Interviewer: The target is acylphosphatase from the Parcubacteria group: MPRAHSKVALRVVRNDESRVRFPVSPQKMPKHLNILISGAVQGVFFRAHAKKKADELGITGFVMNQRDRRVYIEAEGPAGALQQLVDWCKEGPDSAEVSSVEIKEGKVVNFSDFQIKY

The starting nanobody, numbered sequentially like the target, is: EVQLVESGGGLVQPGGSLRLSCAASGRTSGISAMGWFRQAPGKGRELVASIHTSIGLTYYPDSVEGRFTISRDNAKRMVYLQMNSLRAEDTAVYYCAAGKEYRINGEFDYWGQGTQVTVSS

Here is the predicted structure of the unmutated complex.
């Protein structure tokens, strides 16, 4: 049978389903942060706690220890979620002593999850 | 170089509000951080707010969190400090500052001349 013409294309103006899919409201474009955390931050479960926090916030990316004893995070997500992650990084887990947090914007690469890298 | 000019200071009653403005000019393309500091007589300078100019991340110390809000208008090269619920201890000279890198509690590279805020009945 031929398909009936549908009136679903006008979601914005009550559009129908058949012709055009417009985002009703684009999500805030994700941002990408490169975060470098200094202090007594290795050997204190920083990476495990960072992954837990990122997963709770719906943030993708990774966390890893650096040779120079810092912790490095790349994080992608909405600006509000990233603000909460950065706020957490100022303190870190209870056993950490964070002395500085440096933040730079990077290009979005669309990570699929948040991983601990070794 | 970067020049910073503050405005909006003045006399205000306790509990009142005041909005400070900072106009940035010169070579601003390398600036990633803007902030506000204050200095009361006989005291050191104290950070009261900072913002990452492109990302919009903010930081406030506990002494002003919930009362002060930093914001930016990149098109006008302006940074603002909205100060609400002002108290006598907020009396100080307020300075705008700018930095090449954004670090929480980090140092800033450029400074304005300051604007006086006085909270007094």
């Amino acid at each position: 049978m031929p398909r009936a013409h549908s009136k679903v294309a006008l979601r914005v103006v009550r559009n129908d389903e058949s012709r055009v899919r417009f985002p009703v409201s684009p999500q805030k474009m994700p941002k990408h942060l490169n975060i470098l955390i200094s202090g007594a931050v290795q050997g204190v479960f920083f990476r495990a706690h960072a992954k837990k926090k990122a997963d709770e916030l719906g943030i993708t990316g990774f966390v890893m220890n650096q040779r120079d004893r810092r912790v490095y995070i790349e994080a992608e997500g909405p600006a509000g979620a990233l603000q909460q992650l950065v706020d957490w990084c100022k303190e870190g887990p209870d056993s950490a002593e964070v002395s500085s947090v440096e933040i730079k914007e990077g290009k979005v690469v669309n990570f699929s999850d948040f991983q601990i890298k070794y | 170089e970067v020049q910073l000019v503050e405005s909006g200071g003045g006399l205000v009653q306790p509990g009142g509000s005041l909005r400070l403005s900072c106009a940035a000019s010169g070579r601003t393309s390398g600036i990633s951080a803007m902030g506000w500091f204050r200095q009361a007589p006989g005291k050191g300078r104290e950070l009261v707010a900072s913002i990452h100019t492109s990302i919009g991340l903010t930081y406030y110390p506990d002494s002003v969190e919930g009362r002060f809000t930093i914001s930016r208008d990149n098109a006008k090269r302006m940074v603002y400090l909205q100060m609400n619920s002002l108290r006598a201890e907020d009396t100080a000279v307020y300075y705008c500052a700018a930095g090449k890198e954004y670090r929480i509690n980090g140092e800033f590279d450029y400074w304005g001349q300051g604007t006086q805020v006085t909270v007094s009945s």

Designer: All structures and binding effects here are computed, not measured.

Interviewer: Does the first design, Y59→T with E101→D, gain or lose affinity compared with our reference, the starting nanobody?

Designer: Neither; predicted affinity is about the same. In CDR2, Y59 rests against target K90, and threonine keeps that contact while adding a hydrogen bond. In CDR3, aspartate, like glutamate, leaves a negative charge near target E102. Neither mutation is kept.

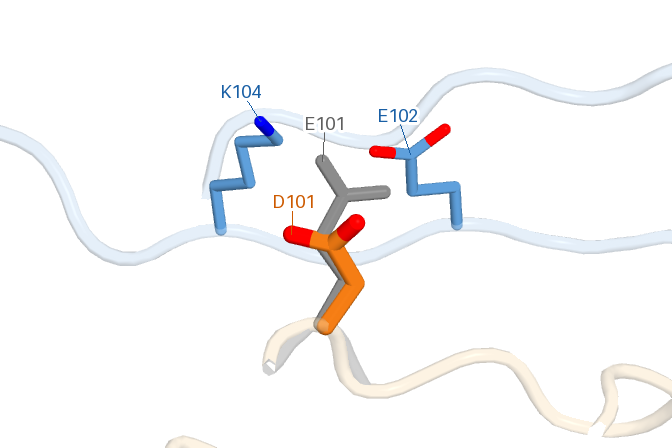
E101→D near target E102 and K104, with the old binder laid onto the new pose; the old side chain is gray, the new one orange and target residues blue. Dashes in these pictures mark polar contacts in a single prediction; only those that persist from model to model count as bonds in the text.

Interviewer: Would I104→F disrupt binding?

Designer: Yes, predicted binding is weaker. I104 in CDR3 lies against target K90 and V101 and forms a backbone hydrogen bond with V101. The phenylalanine variant has no reliable pose, so I can only infer that the ring fits poorly beside that backbone pairing. I104 stays.

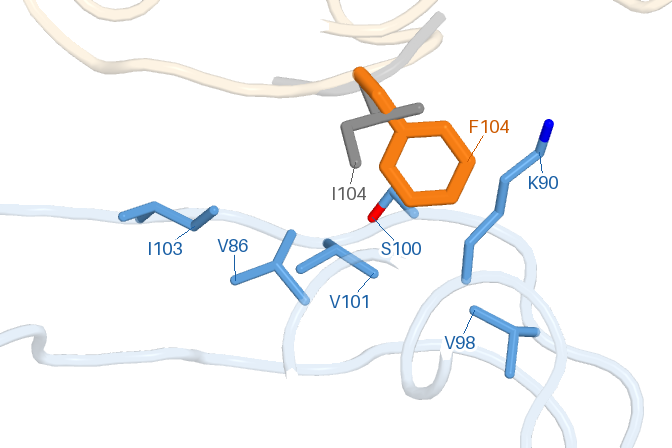
I104→F with target V86, K90, V101 and I103.

Interviewer: Is it true that R103→I would leave binding unaffected?

Designer: No, binding is predicted to rise. R103 in CDR3 forms a salt bridge with target E102, and isoleucine instead packs against that glutamate. Exposed salt bridges often contribute little, and a beta-branched residue may favor the extended shape that lets its neighbors pair with the target's strand. This design becomes the reference.

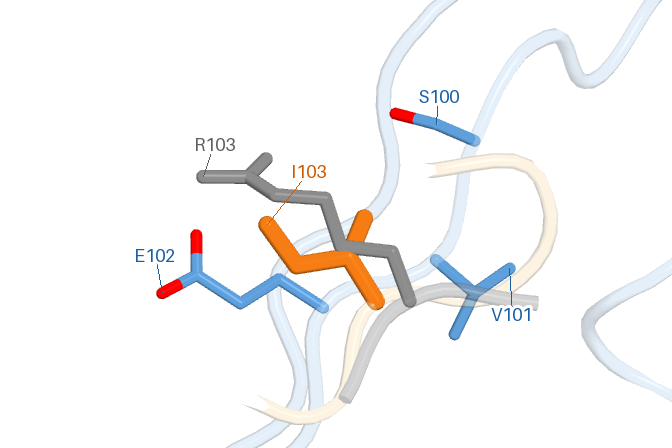
R103→I with target S100, V101 and E102.

Interviewer: Could E101→W weaken the interaction?

Designer: Yes, it is predicted to weaken it greatly. Binder E101 sits near the like charge of target E102 and leans on target K104. Removing that repulsion sounds helpful, yet this variant cannot be placed with confidence, and the contacts don't explain why. The reference stands.

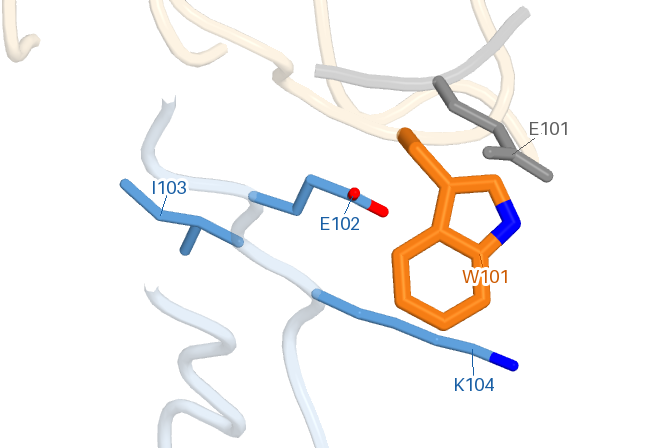
E101→W with target E102, I103 and K104.

Interviewer: Does I55→K with T58→Q gain or lose affinity?

Designer: It loses a great deal of predicted affinity. In CDR2, I55 touches target L33 and E105, while T58 has a backbone hydrogen bond to target Q83. No dependable pose emerges for the variant. A charge beside the hydrophobic L33 may be costly, but the two effects can't be separated. Both mutations are dropped.

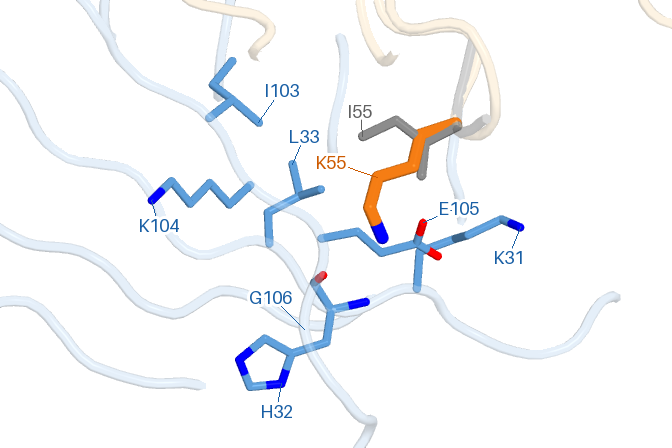
I55→K, laid onto the reference pose, with target K31, L33, I103 and E105.

Interviewer: Would H52→L with L57→Y disrupt binding?

Designer: No, the pair greatly enhances modelled binding and gives a new reference. In CDR2, H52 only grazes target I103 and E105, whereas leucine settles against target L33 and I103. L57 contacts target L33, Q83, V86 and I103; tyrosine lies along the target's helix at Q83, V86 and D87, hydrogen bonding to D87 and K90.

The pose also shifts. Binder S54 trades its hydrogen bond to target E105 for packing, binder I55 leaves E105 and gains target K31 and A79, and binder T58 loses its bond to Q83. Plausibly, leucine covers the hydrophobic patch while tyrosine reaches its polar rim, though neither earns the credit alone.

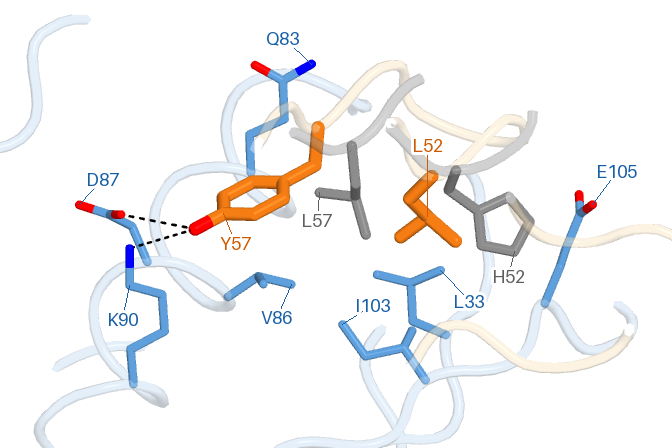
H52→L and L57→Y with target L33, Q83, V86, D87, K90 and I103.

Interviewer: Is it true that Y57→D would leave binding unaffected?

Designer: No, predicted binding drops sharply, and the pose becomes uncertain. Aspartate lacks the ring that covers target Q83 and V86, and it would probably put a negative charge near target D87, a hydrogen bond partner of the tyrosine. Y57 stays.

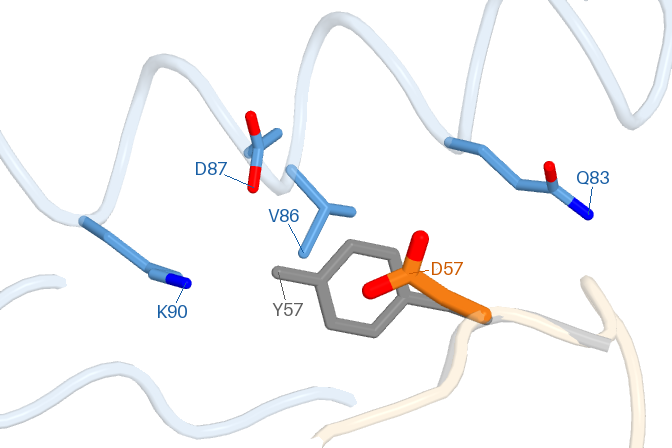
Y57→D, laid onto the reference pose, with target Q83, V86, D87 and K90.

Interviewer: Could E101→N weaken the interaction?

Designer: Yes, a large loss is expected. Binder E101 now packs against both target E102 and K104, despite sharing the charge of E102. Asparagine removes that charge but yields no trustworthy pose, so relieving the repulsion appears insufficient by itself. The mutation is discarded.

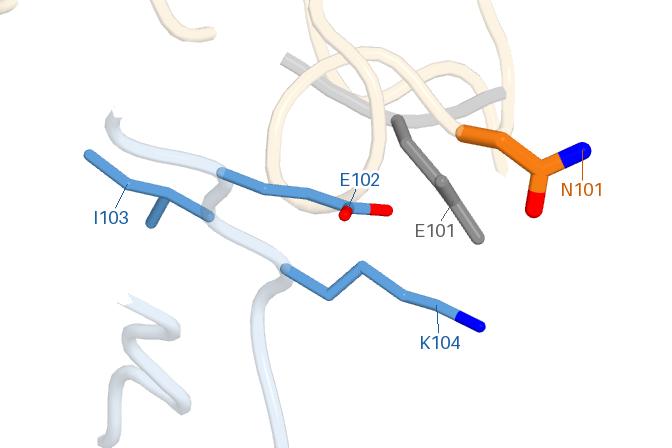
E101→N, laid onto the reference pose, with target E102, I103 and K104.

Interviewer: Does the Y57→K variant gain or lose affinity?

Designer: It loses heavily in the prediction and is set aside. Lysine could in principle pair with target D87, but no convincing complex forms. I suspect a flexible chain cannot replace the ring's packing on the helix, and target K90 may repel it.

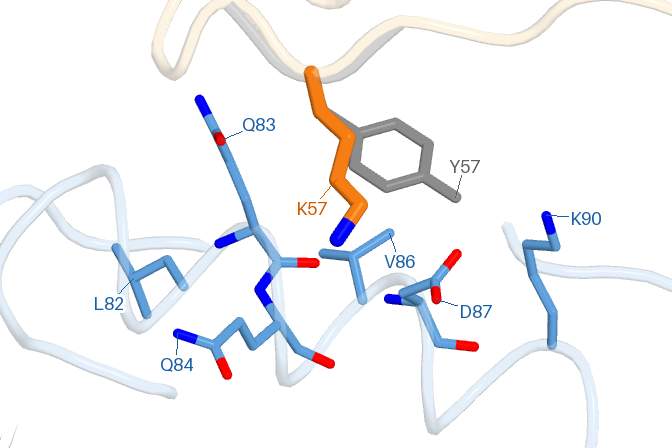
Y57→K, laid onto the reference pose, with target Q83, V86, D87 and K90.

Interviewer: Would Y102→K disrupt binding?

Designer: Yes, computed binding is severely disrupted. Y102 in CDR3 pairs its backbone with target I103 and also packs against it. Lysine has the same backbone groups, yet its variant finds no secure placement, which suggests that the ring's cover of that hydrophobic residue matters. Y102 stays.

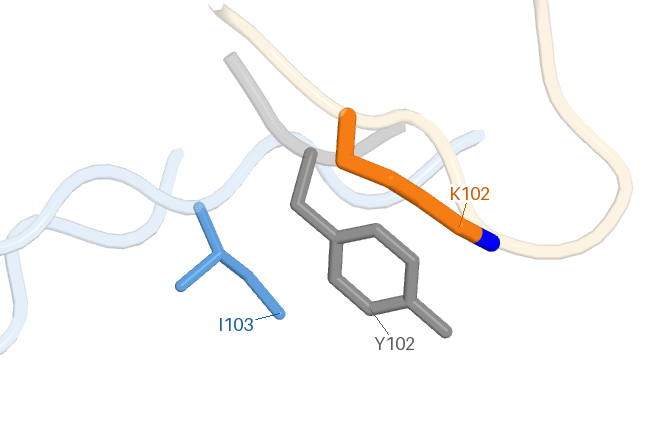
Y102→K with target I103.

Interviewer: Is it true that I55→H would leave binding unaffected?

Designer: No, predicted binding falls steeply. Binder I55 nestles among target K31, L33, A79, L82 and Q83, with a backbone hydrogen bond to Q83. Histidine leaves the pose unresolved, perhaps because a flat, polar ring suits this largely aliphatic pocket poorly. I55 stays.

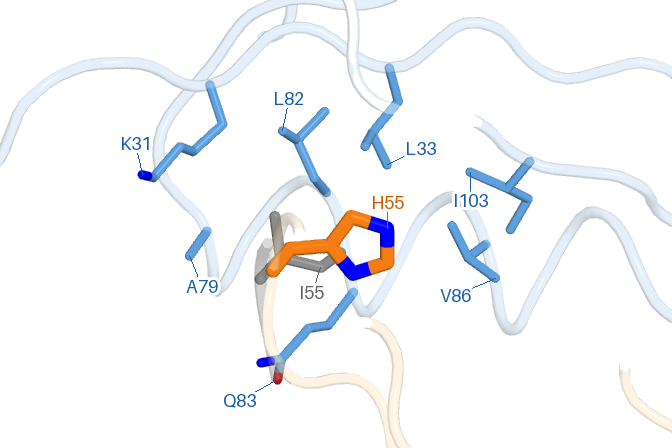
I55→H, laid onto the reference pose, with target K31, L33, A79, L82 and Q83.

Interviewer: Could L52→F weaken the interaction?

Designer: Yes, the modelled interaction is much weaker, with no reliable pose. Binder L52 fits against target L33 and I103. Phenylalanine is also hydrophobic, so size or shape is the likelier problem. The reference keeps leucine.

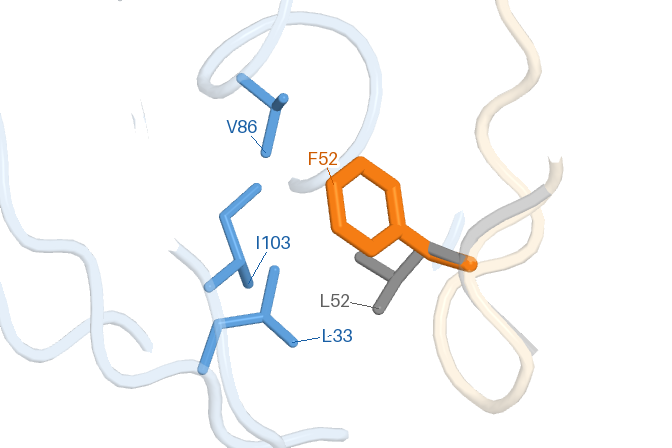
L52→F, laid onto the reference pose, with target L33, V86 and I103.

Interviewer: Does Y57→P gain or lose affinity compared with the reference?

Designer: Predicted affinity falls a long way, and the binder's placement is unclear. Proline cannot supply tyrosine's side-chain hydrogen bonds to target D87 and K90, and its constrained backbone may also reshape CDR2. It is not kept.

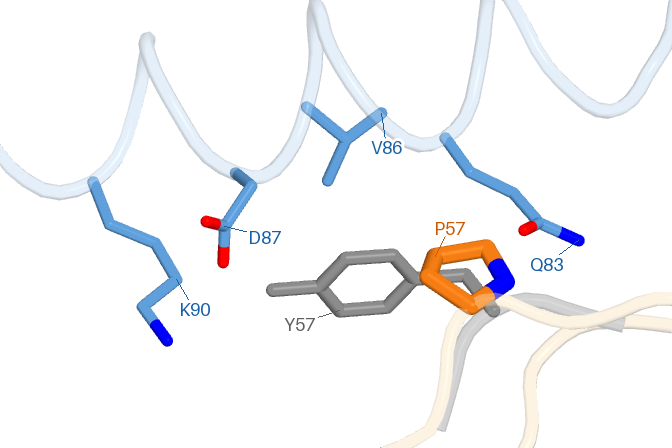
Y57→P, laid onto the reference pose, with target Q83, V86, D87 and K90.

Interviewer: Would Y57→T with Y102→S disrupt binding?

Designer: Yes, severely, according to the prediction. Small polar residues replace the rings resting on the target's helix and on target I103, and no credible pose remains. Hydroxyl groups alone seem a poor substitute, though each mutation's share is unknown. Both tyrosines stay.

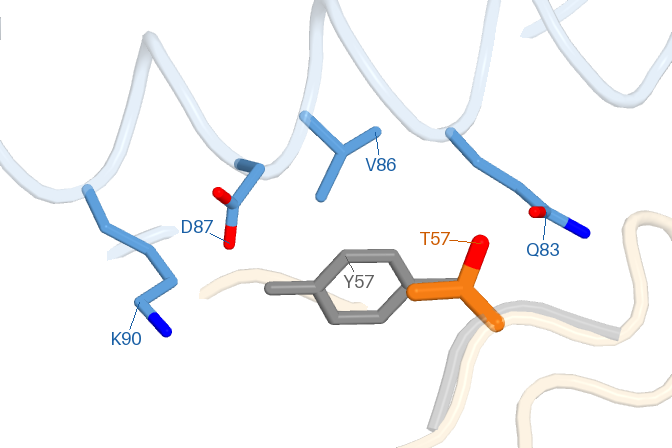
Y57→T, laid onto the reference pose, with target Q83, V86, D87 and K90.

Interviewer: Is it true that E101→Y with Y102→G would leave binding unaffected?

Designer: No, binding is expected to drop greatly. The reference residues contact the target's strand from E102 to K104, while the variant's contacts are uncertain. Glycine removes the ring over target I103 and may loosen the paired backbone, so this says little about tyrosine at 101 alone. Neither is carried forward.

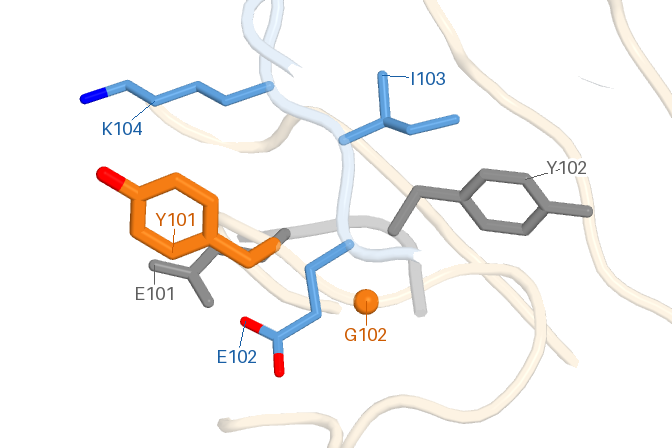
E101→Y and Y102→G with target E102, I103 and K104.

Interviewer: Could L52→Y with Y102→H weaken the interaction?

Designer: Yes, the computed interaction is far weaker, without a settled pose. Both reference residues touch target I103. Tyrosine at 52 may fit poorly, as phenylalanine seems to, and histidine at 102 offers a smaller, more polar ring. Either could be responsible, and the reference stands.

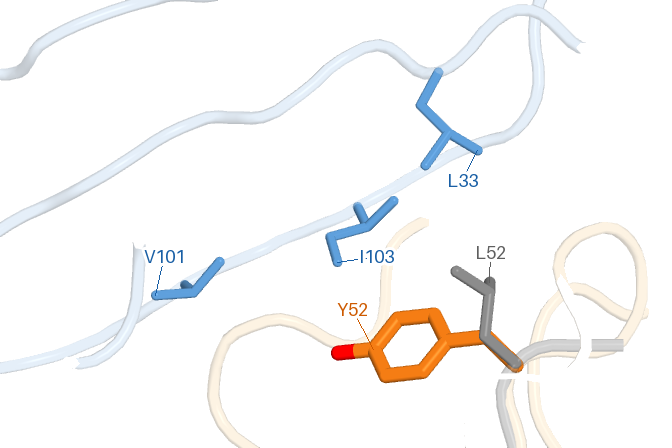
L52→Y, laid onto the reference pose, with target L33, V101 and I103.

Interviewer: On the present reference, does E101→W gain or lose affinity?

Designer: It gains predicted affinity and becomes the reference. Tryptophan keeps glutamate's packing against target E102 and K104, adds target L36 and I103, and removes the like charge. In CDR1, binder S32 also gains a hydrogen bond to the backbone of target E105.

The same mutation fares very badly before H52→L and L57→Y are present. I infer that those mutations, perhaps through the shifted pose, let the broad ring lie usefully across the target's sheet.

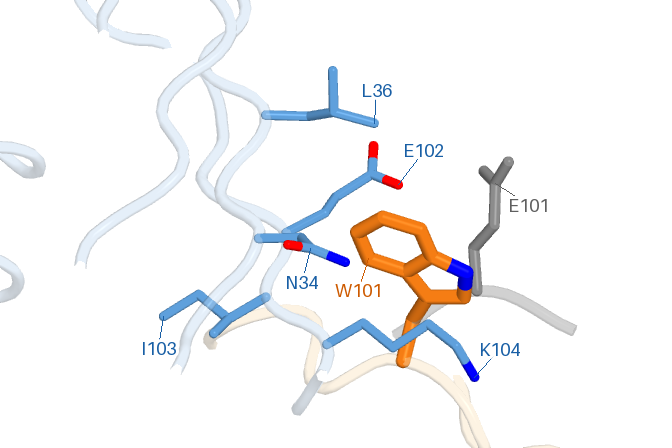
E101→W with target N34, L36, E102, I103 and K104.

Interviewer: Would G56→T disrupt binding?

Designer: Yes, predicted binding is far weaker. Glycine and threonine at this CDR2 position both merely brush target Q83, so the contacts don't explain it. Glycine may permit a backbone turn that positions binder I55 and Y57. G56 stays.

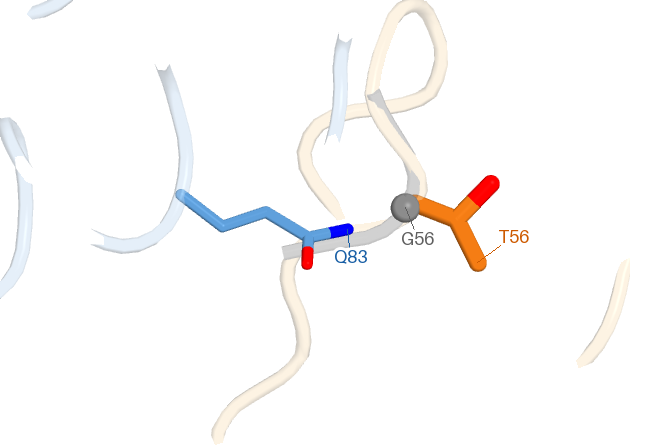
G56→T with target Q83.

Interviewer: Which design is best overall?

Designer: The one carrying H52→L, L57→Y, E101→W and R103→I. It is predicted to bind far better than the start, with a confidently modelled interface.

Its sequence is: EVQLVESGGGLVQPGGSLRLSCAASGRTSGISAMGWFRQAPGKGRELVASILTSIGYTYYPDSVEGRFTISRDNAKRMVYLQMNSLRAEDTAVYYCAAGKWYIINGEFDYWGQGTQVTVSS

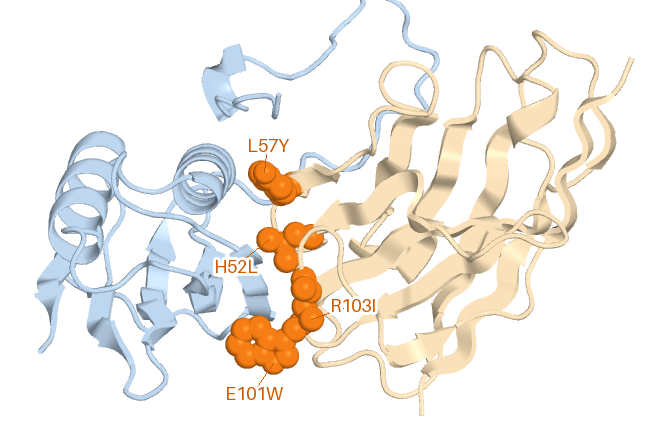
The whole final complex, with the target pale blue, the binder pale orange and side chains that differ from the start as orange spheres.

Interviewer: What does this target want from a binder?

Designer: The predictions favor close packing by CDR2 where the target's helix meets its sheet. That means leucine at binder 52 against target L33 and I103, isoleucine at 55 in the pocket around target L33, A79 and L82, and glycine at 56. Tyrosine at 57 supplies both a ring for the helix and hydrogen bonds to target D87 and K90. Binder S32 and S54 add hydrogen bonds to target E105.

In CDR3, they favor pairing with the target's strand, through the backbones of binder Y102 and I104 to target I103 and V101 respectively. Largely nonpolar side chains accompany that pairing: tyrosine at binder 102, isoleucine at 103 and 104, and tryptophan at 101 once L52 and Y57 are in place.

They disfavor phenylalanine at binder 52 or 104, histidine at 55, threonine at 56, charged residues or proline at 57, asparagine at 101 and lysine at 102. Although this site carries many charges, well-fitted packing appears to serve predicted binding better than charge matching alone.